A methionine lies amid the leucines and valines on one helical face of YmcA, its long, flexible side chain helping to form a greasy surface bordered by polar residues. YmcA, a bacterial regulator of sporulation, competence and biofilm development, was the target for an 84-residue minibinder. Every structure and outcome here was computed, and none was tested at the bench.

Target sequence: MNKPYSTEDILAKTKIIAEHLSSAEQVRFYRQAEAKISANQKVQRLVDEIKKLQKESVNLQHFQKHEAYKQNEAKIDRLQAELNSIPVVQEFRQSQEEVNDFLQLMVNLMSKRVADEAERHPEPREQE

Starting binder: MSEEEELEKEMEELAKNLSPSERETLRPLYVLMKIIGKMKLGKEEKEYYKERMKDLIEDVEPYHKNPEMVKMLKKIYDFFFGKQ

Co-folded model of the target and the binder:
Amino acid sequence: MNKPYSTEDILAKTKIIAEHLSSAEQVRFYRQAEAKISANQKVQRLVDEIKKLQKESVNLQHFQKHEAYKQNEAKIDRLQAELNSIPVVQEFRQSQEEVNDFLQLMVNLMSKRVADEAERHPEPREQE
Amino acid sequence: MSEEEELEKEMEELAKNLSPSERETLRPLYVLMKIIGKMKLGKEEKEYYKERMKDLIEDVEPYHKNPEMVKMLKKIYDFFFGKQ
């Protein structure tokens, strides 16, 4: 029977796995795209304006200002279309989809391994 | 000492009461949660991962053979999702 790994050995292996997960193409793509979009002042200005108009729309609807509400929503739609036409925004949305698909798969796989392990009878411990 | 460093130390202490097999299966999940927690994913995506961890804990808790394994899962969940 093989000797059990020490706590230090196990931590070293999980750090290697973490480095592989962190260097996954989907994770790296997301991080790069997020950095580009966060540094883009045109994108940030558009996002801020859309948020401002969305708050105005809530008030306009609450006070039953229906024509002003429609005009405000139309302006939001035009700004969202402008935002979505920016290549770095398109890249970021694609990166979100790809990394989310990857992470959901990994979470499902790791969760299954944990659940399977939890249902086993414990192996004898070899401390020291 | 940062909150993450405190969690790492606490995880190391709890790991002393786990079999090597239990430690090997839990560590990648913990690392995966660390990666997810550092991303600026949308609220809907983060809620998905929160619910998956909650479901895992609920699946494991009635059948666990070592209460320390369940304790570690709950610690991971609370650290990454319990502060919202």

That methionine was the target's Met110, and the binder's second helix rested Pro28 and Leu29 on it. The following binder loop reached the target's Tyr30 and Glu34, and the third helix ran along the target from Asn100 to Val114. All mutations were in the binder, and each mutant was built from and compared with the baseline, the best design up to that point.

## Lys38 and Tyr49

Given lysine 38 to arginine and tyrosine 49 to leucine, the binder was predicted to bind far worse. Lys38 had no lasting contact, but Tyr49, on the third helix, had hydrogen-bonded to the target's Asn100 and lain against Leu103, Gln104 and Val107. Leucine lacks both ring and hydroxyl, which may explain why the mutant could not be placed reliably.

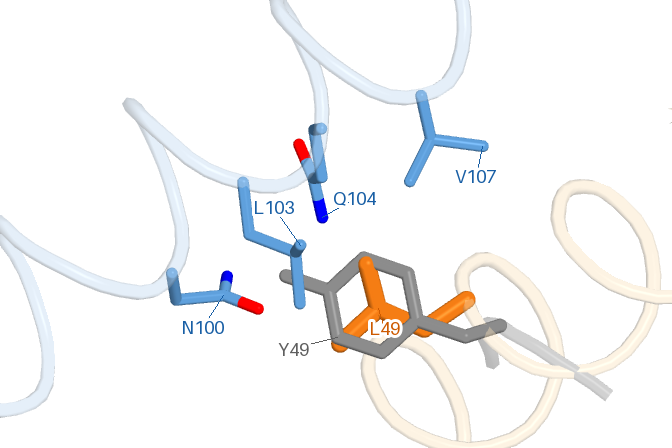
Tyrosine 49 to leucine, with the old side chain gray, the new one orange, and target residues Asn100, Leu103, Gln104 and Val107 blue. Dashes in these pictures mark polar contacts in a single prediction; only those that persist from model to model count as bonds in the text.

## Tyr63 and His64

Tyrosine 63 to arginine with histidine 64 to phenylalanine sharply weakened predicted binding, leaving no convincing complex. Tyr63, ending the third helix, had only grazed the target's Ala118, and His64, in the next loop, had no regular partner. Such sparse contacts did not explain the loss.

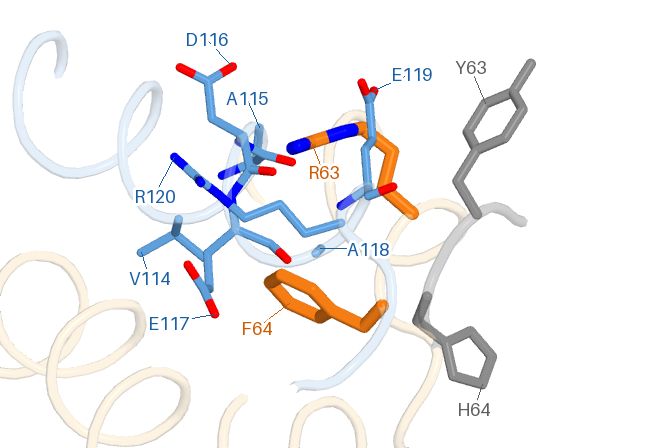
Tyrosine 63 to arginine and histidine 64 to phenylalanine, overlaid on the baseline pose beside target residues Val114 through Arg120.

## Arg27 and Tyr49

The mutant carrying arginine 27 to alanine and tyrosine 49 to leucine was classed as strongly affinity-reducing in the prediction. Arg27, on the second helix, had no consistent contact to lose. Both mutants with Leu49 lacked a dependable pose, pointing to the missing tyrosine, although that mutation was never tested alone.

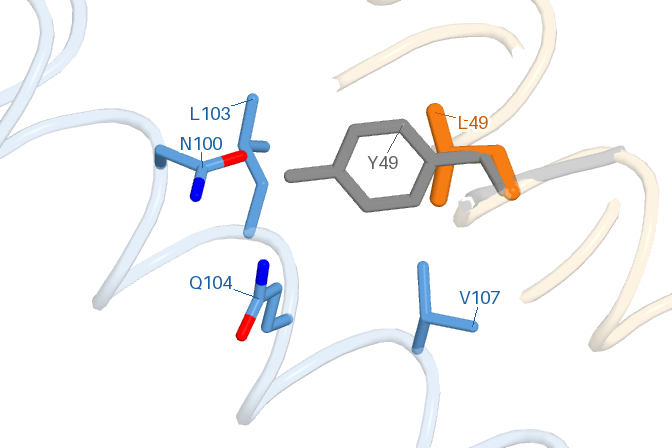
Tyrosine 49 to leucine, overlaid on the baseline pose near the target's Asn100, Leu103, Gln104 and Val107.

## Met39 and Lys40

With methionine 39 to tyrosine and lysine 40 to methionine, the binder was expected to bind much worse. In the binder's loop, Met39 had nestled among the target's Val27, Tyr30, Val99 and Leu103, while Lys40 formed a salt bridge with Glu34. No clear binding position remained, perhaps because the rigid ring fitted poorly, the positive charge was gone, or both.

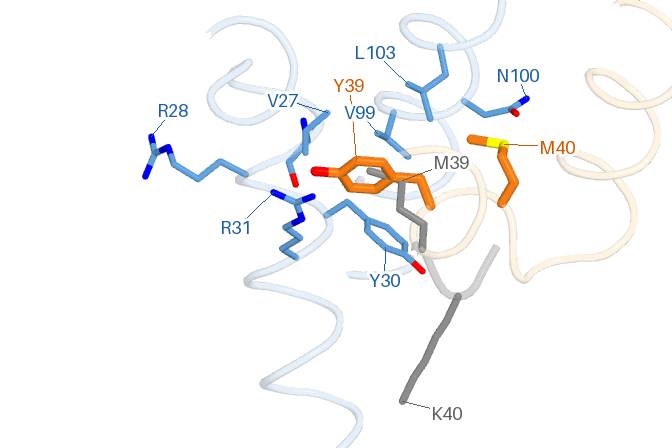
Methionine 39 to tyrosine and lysine 40 to methionine, overlaid on the baseline pose near the target's Val27, Tyr30, Val99 and Leu103.

## Leu32 and Ile36

Leucine 32 to phenylalanine plus isoleucine 36 to lysine greatly weakened modelled binding. The original second-helix residues had leaned on the target's Met106 and Leu103, respectively. Extra bulk or a buried charge could have disrupted this oily patch, and the mutant's placement became uncertain.

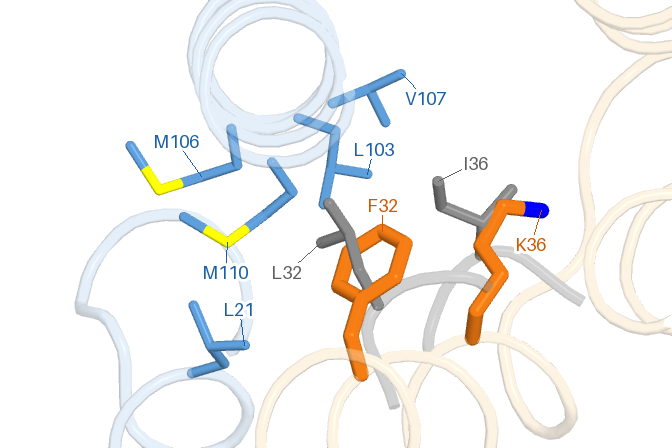
Leucine 32 to phenylalanine and isoleucine 36 to lysine, overlaid on the baseline pose near the target's Leu103, Met106 and Met110.

## Asn17 and Tyr48

Asparagine 17 to threonine with tyrosine 48 to lysine was predicted to be roughly affinity-neutral. Neither position, on the first and third helices respectively, held the target before or after. The binder's Arg52 gained a hydrogen bond to the target's Asn108, but the baseline stayed.

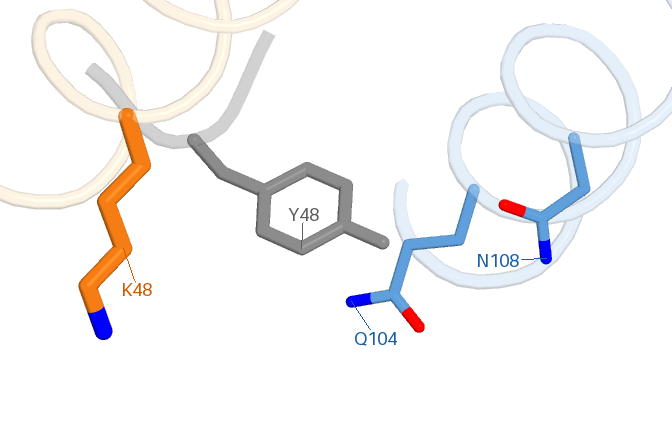
Tyrosine 48 to lysine, near the target's Gln104 and Asn108.

## Tyr48 and Leu73

Given tyrosine 48 to lysine and leucine 73 to arginine, the binder was expected to bind about as before. Position 73, on the fourth helix, stayed out of regular contact, as did 48. Binder Arg52 again bonded to target Asn108, and binder His64 met target Glu117, without evident benefit.

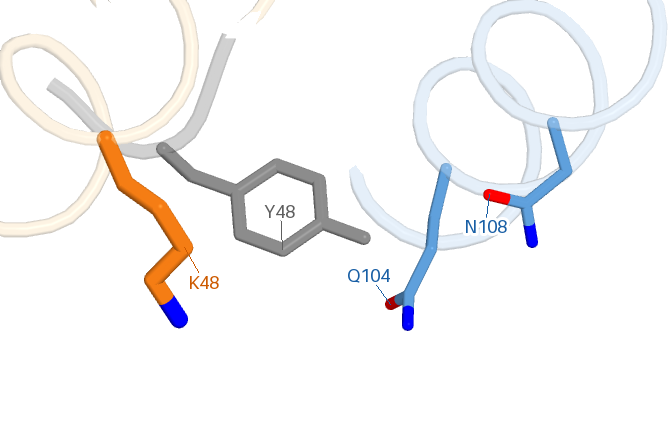
Tyrosine 48 to lysine, beside target residues Gln104 and Asn108.

## Pro28 and Lys40

Proline 28 to valine with lysine 40 to isoleucine severely weakened predicted binding, and no trustworthy pose emerged. Pro28 had sat against the target's Ile17 and Met110. Isoleucine at 40 could not pair with the target's Glu34, making lost charge a suspect again, though either mutation might have been responsible.

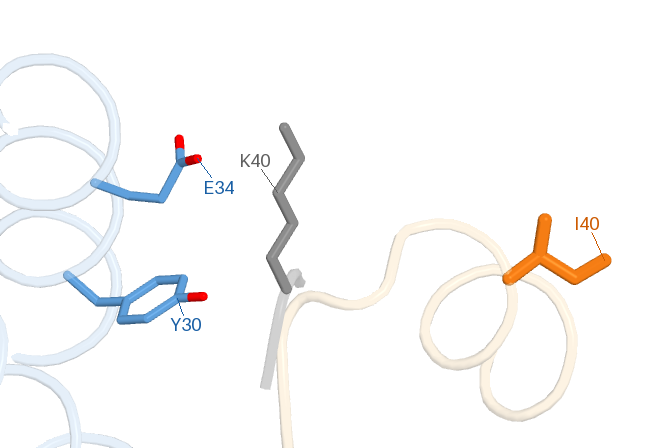
Lysine 40 to isoleucine, overlaid on the baseline pose near the target's Tyr30 and Glu34.

## Lys16 and Leu32

The mutant with lysine 16 to asparagine and leucine 32 to lysine was computed to be strongly affinity-reducing. Lys16, on the first helix, had no stable partner, whereas Leu32 had touched the target's Met106. Burying a charge there would mean stripping away its water, a plausible reason no reliable complex appeared.

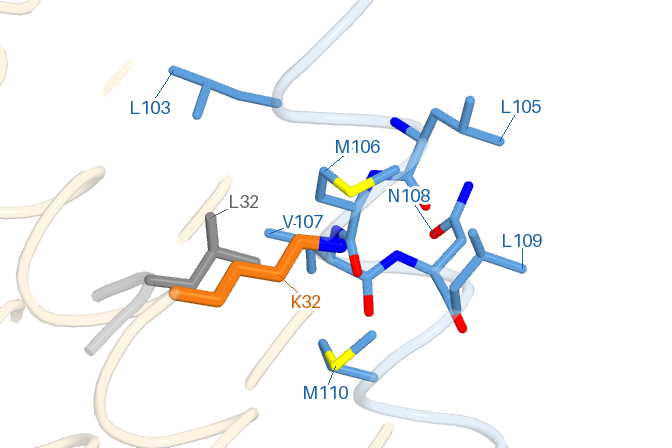
Leucine 32 to lysine, overlaid on the baseline pose near the target's Met106, Val107 and Met110.

## Pro20 and Tyr48

With proline 20 to isoleucine and tyrosine 48 to histidine, the binder was predicted to bind much the same. Neither position 20, early in the second helix, nor 48 engaged the target steadily. The binder shifted, its Arg52 bonding to the target's Asn108 and Ser111, but the starting design remained the baseline.

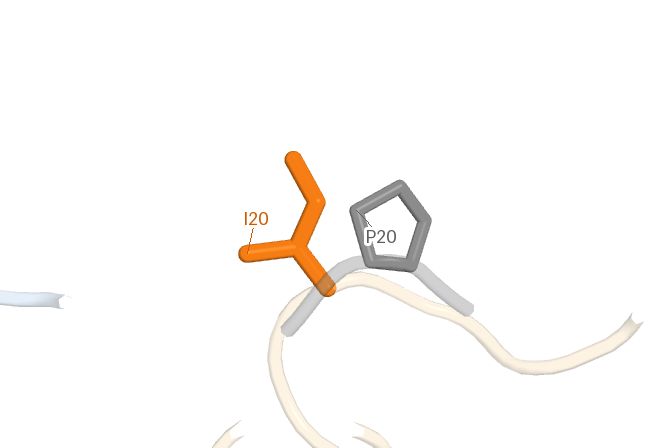
Proline 20 to isoleucine, with the old binder overlaid on the new pose and no target residue close enough to draw.

## Ile35 and Tyr63

Isoleucine 35 to methionine with tyrosine 63 to arginine improved predicted binding, and both were carried forward. On the second helix, Ile35 had touched the target's Leu21, while the longer methionine reached Ser22 and Val27. Arg63 replaced a glancing contact with a salt bridge to the target's Glu119. Elsewhere, binder Leu32 picked up target Met110, and binder Tyr48 bonded to target Asn108.

Either longer reach or complementary charge could have helped. Arg63 had also appeared in the poor mutant containing Phe64, suggesting that the phenylalanine, or that pairing, had been the trouble.

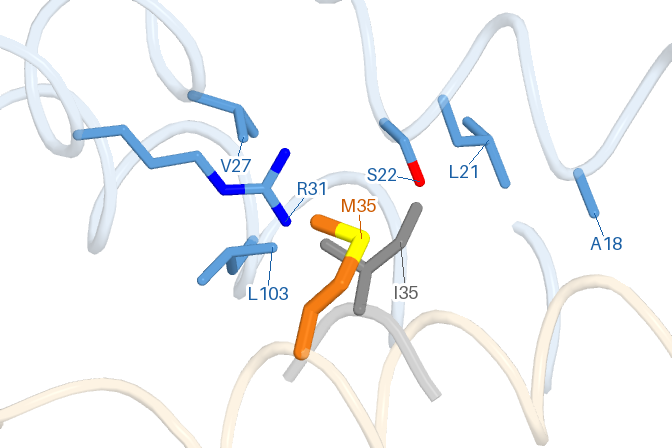
Isoleucine 35 to methionine, near the target's Leu21, Ser22 and Val27.

## Pro28 and Lys65

Proline 28 to alanine with lysine 65 to arginine was predicted to be affinity-reducing against the new baseline. Ala28 kept the target's Met110 and added Thr14, while loop position 65 moved from the target's Pro122 to Glu123. The binder shifted and lost contacts with the target's Arg113 and Glu117. Proline's compact ring may have helped seat the helix.

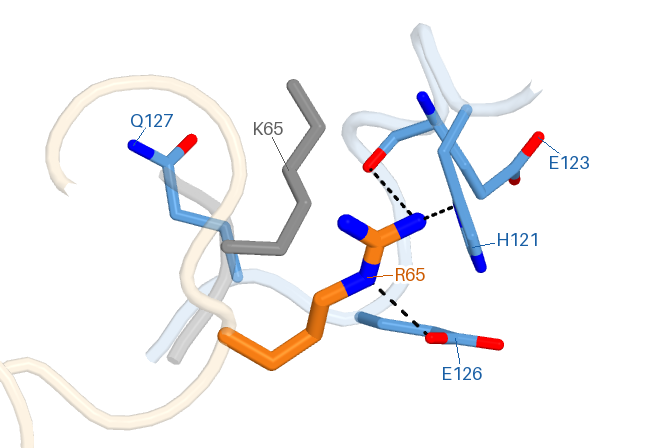
Lysine 65 to arginine, with the old binder overlaid on the new pose near the target's His121 and Glu123.

## Glu24 and Glu45

Given glutamate 24 to aspartate and glutamate 45 to glutamine, the binder was expected to bind worse. Position 24, on the second helix, only brushed the target either way, and position 45, on the third, stayed against the target's Asn100. The pose moved, with binder Thr25 trading target Arg113 for a hydrogen bond to Glu117. These mixed changes offered no clear cause.

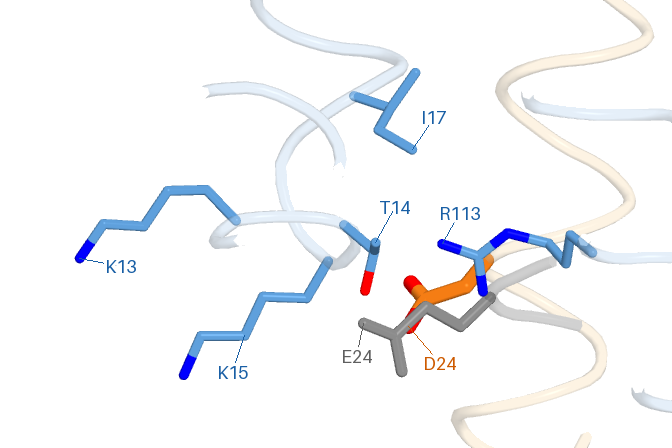
Glutamate 24 to aspartate, near the target's Thr14, Lys15 and Arg113.

## Ser21 and Glu45

Serine 21 to aspartate with glutamate 45 to asparagine improved modelled binding, and both joined the baseline. Ser21, on the second helix, had hydrogen-bonded to the target's Glu117. Asp21 merely skimmed that residue and Arg113, while the binder's Thr25 took over the bond.

Asn45 still lay against the target's Asn100, which now also gained packing and a backbone hydrogen bond from the binder's Leu41. The shorter side chain at 45 may have let the loop settle closer, though neither mutation was isolated.

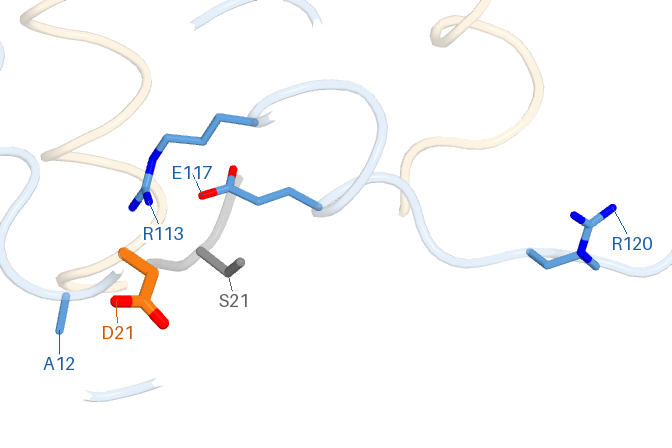
Serine 21 to aspartate, near the target's Arg113, Glu117 and Arg120.

## Tyrosines at 28 and 56

The mutant with proline 28 to tyrosine and leucine 56 to tyrosine was computed to be affinity-reducing. Tyr28 added the target's Leu21 to proline's contacts, and third-helix position 56 swapped the target's Ser111 for Met110. The larger rings seemingly displaced the binder, whose Leu32 and Met39 lost the target's Met106 and Val99, respectively.

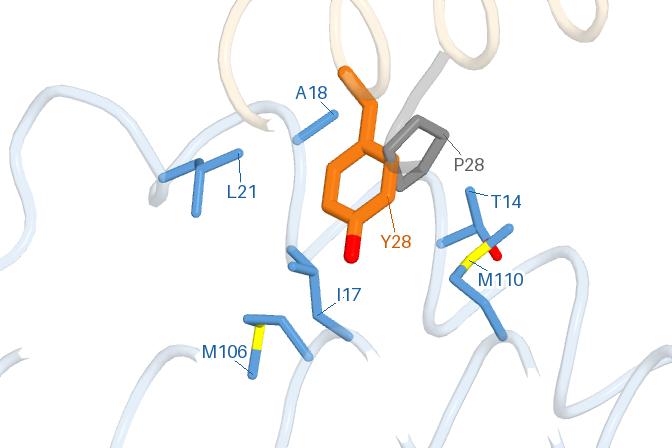
Proline 28 to tyrosine, near the target's Ile17, Ala18, Leu21 and Met110.

## Pro28 and Leu56 revisited

With proline 28 to lysine and leucine 56 to phenylalanine, the binder was predicted to bind far worse. Lys28 lost the target's Ile17 and Met110, and Phe56 left the target's Ser111 and Val114 for Ile10 and Met110. Charge and bulk at these snug positions probably forced the binder into a poorer arrangement.

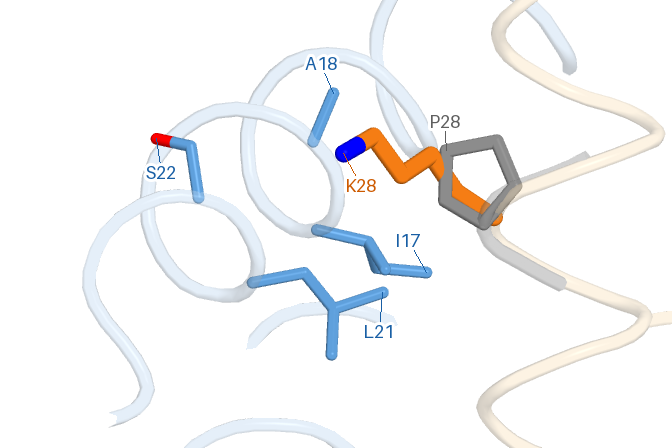
Proline 28 to lysine, with the old binder overlaid on the new pose near the target's Ile17, Ala18 and Leu21.

## Leu56 and Arg63

Leucine 56 to valine with arginine 63 to leucine had little effect on predicted binding, and neither was kept. The smaller Val56 retained the target's Ser111 but lost Val114. Arg63 by then touched only the target's Ala118, whereas leucine also covered Val114 and Glu117, possibly compensating.

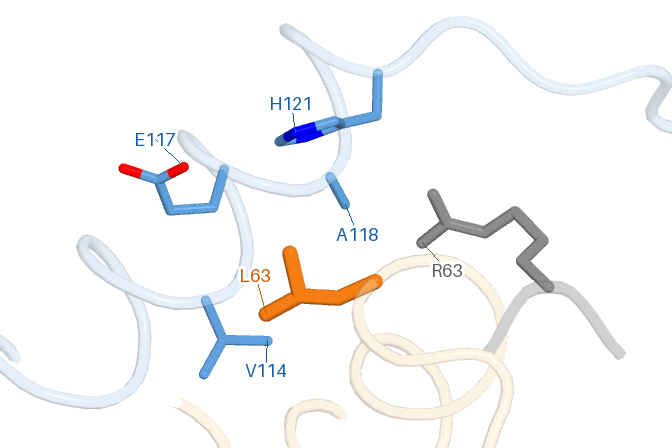
Arginine 63 to leucine, with the old binder overlaid on the new pose near the target's Val114, Glu117 and Ala118.

## Leu32 and Ile36 revisited

Leucine 32 to arginine with isoleucine 36 to threonine was predicted to be strongly affinity-reducing. In this baseline, Leu32 was surrounded by the target's Leu21, Met106, Val107 and Met110, while Ile36 made only light contact. Like the other mutants replacing Leu32, this one had no credible pose, suggesting a patch unsuited to charge or added bulk.

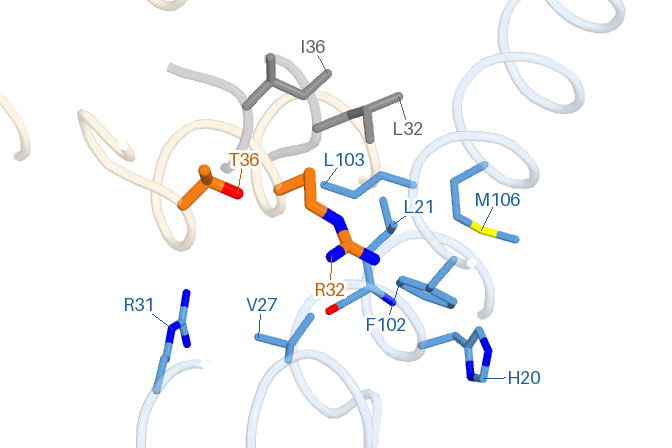
Leucine 32 to arginine and isoleucine 36 to threonine, overlaid on the baseline pose near the target's Leu21, Leu103 and Met106.

## Val31 and Arg52

Given valine 31 to phenylalanine and arginine 52 to lysine, the binder was expected to bind worse. Second-helix position 31 moved from the target's Leu21 to Ala18. On the third helix, Lys52 kept the target's Val107 but lacked arginine's hydrogen bond to Asn108. Either the altered packing or the missing bond could have mattered.

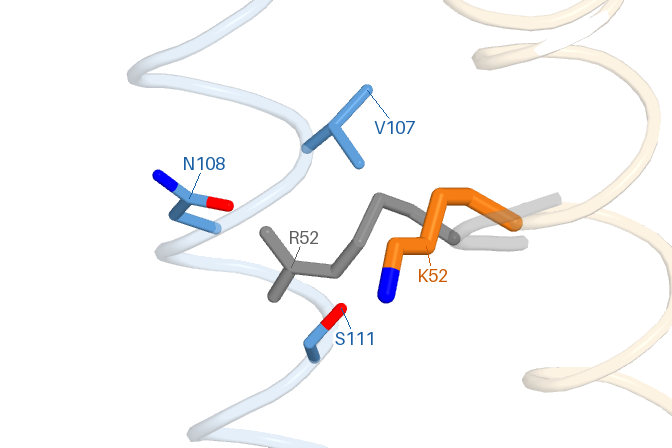
Arginine 52 to lysine, near the target's Val107, Asn108 and Ser111.

## What YmcA wanted from a binder

The best design combined serine 21 to aspartate, isoleucine 35 to methionine, glutamate 45 to asparagine and tyrosine 63 to arginine, and was predicted to bind far better than the start.

Final binder: MSEEEELEKEMEELAKNLSPDERETLRPLYVLMKMIGKMKLGKENKEYYKERMKDLIEDVEPRHKNPEMVKMLKKIYDFFFGKQ

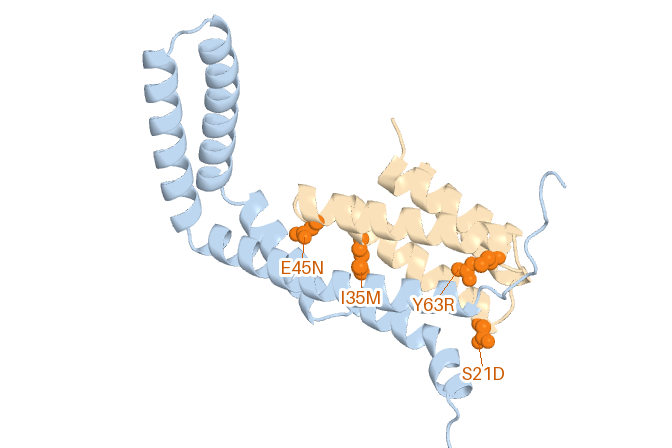
The whole final complex, with the target pale blue, the binder pale orange, and side chains that differ from the start as orange spheres.

The predictions favored a nonpolar stripe on the binder's second helix: compact Pro28 and Val31, leucine at 32, and flexible Met35, together covering the target's Leu21, Val27, Met106 and Met110. In the loop, they favored pliable Met39 and a positive charge at 40 facing the target's Glu34.

On the third helix, they favored Tyr49 and a short amide at 45 beside the target's Asn100, Arg52 within reach of the target's Asn108, and a modest aliphatic residue at 56. Binder position 63 accommodated arginine or leucine, and positions 17, 20, 48 and 73 tolerated the substitutions tried.

Because mutations came in pairs, these preferences remained inferences. The predictions argued most consistently against putting charges or large rings into the greasy center, and against giving up the binder's Lys40 or Tyr49.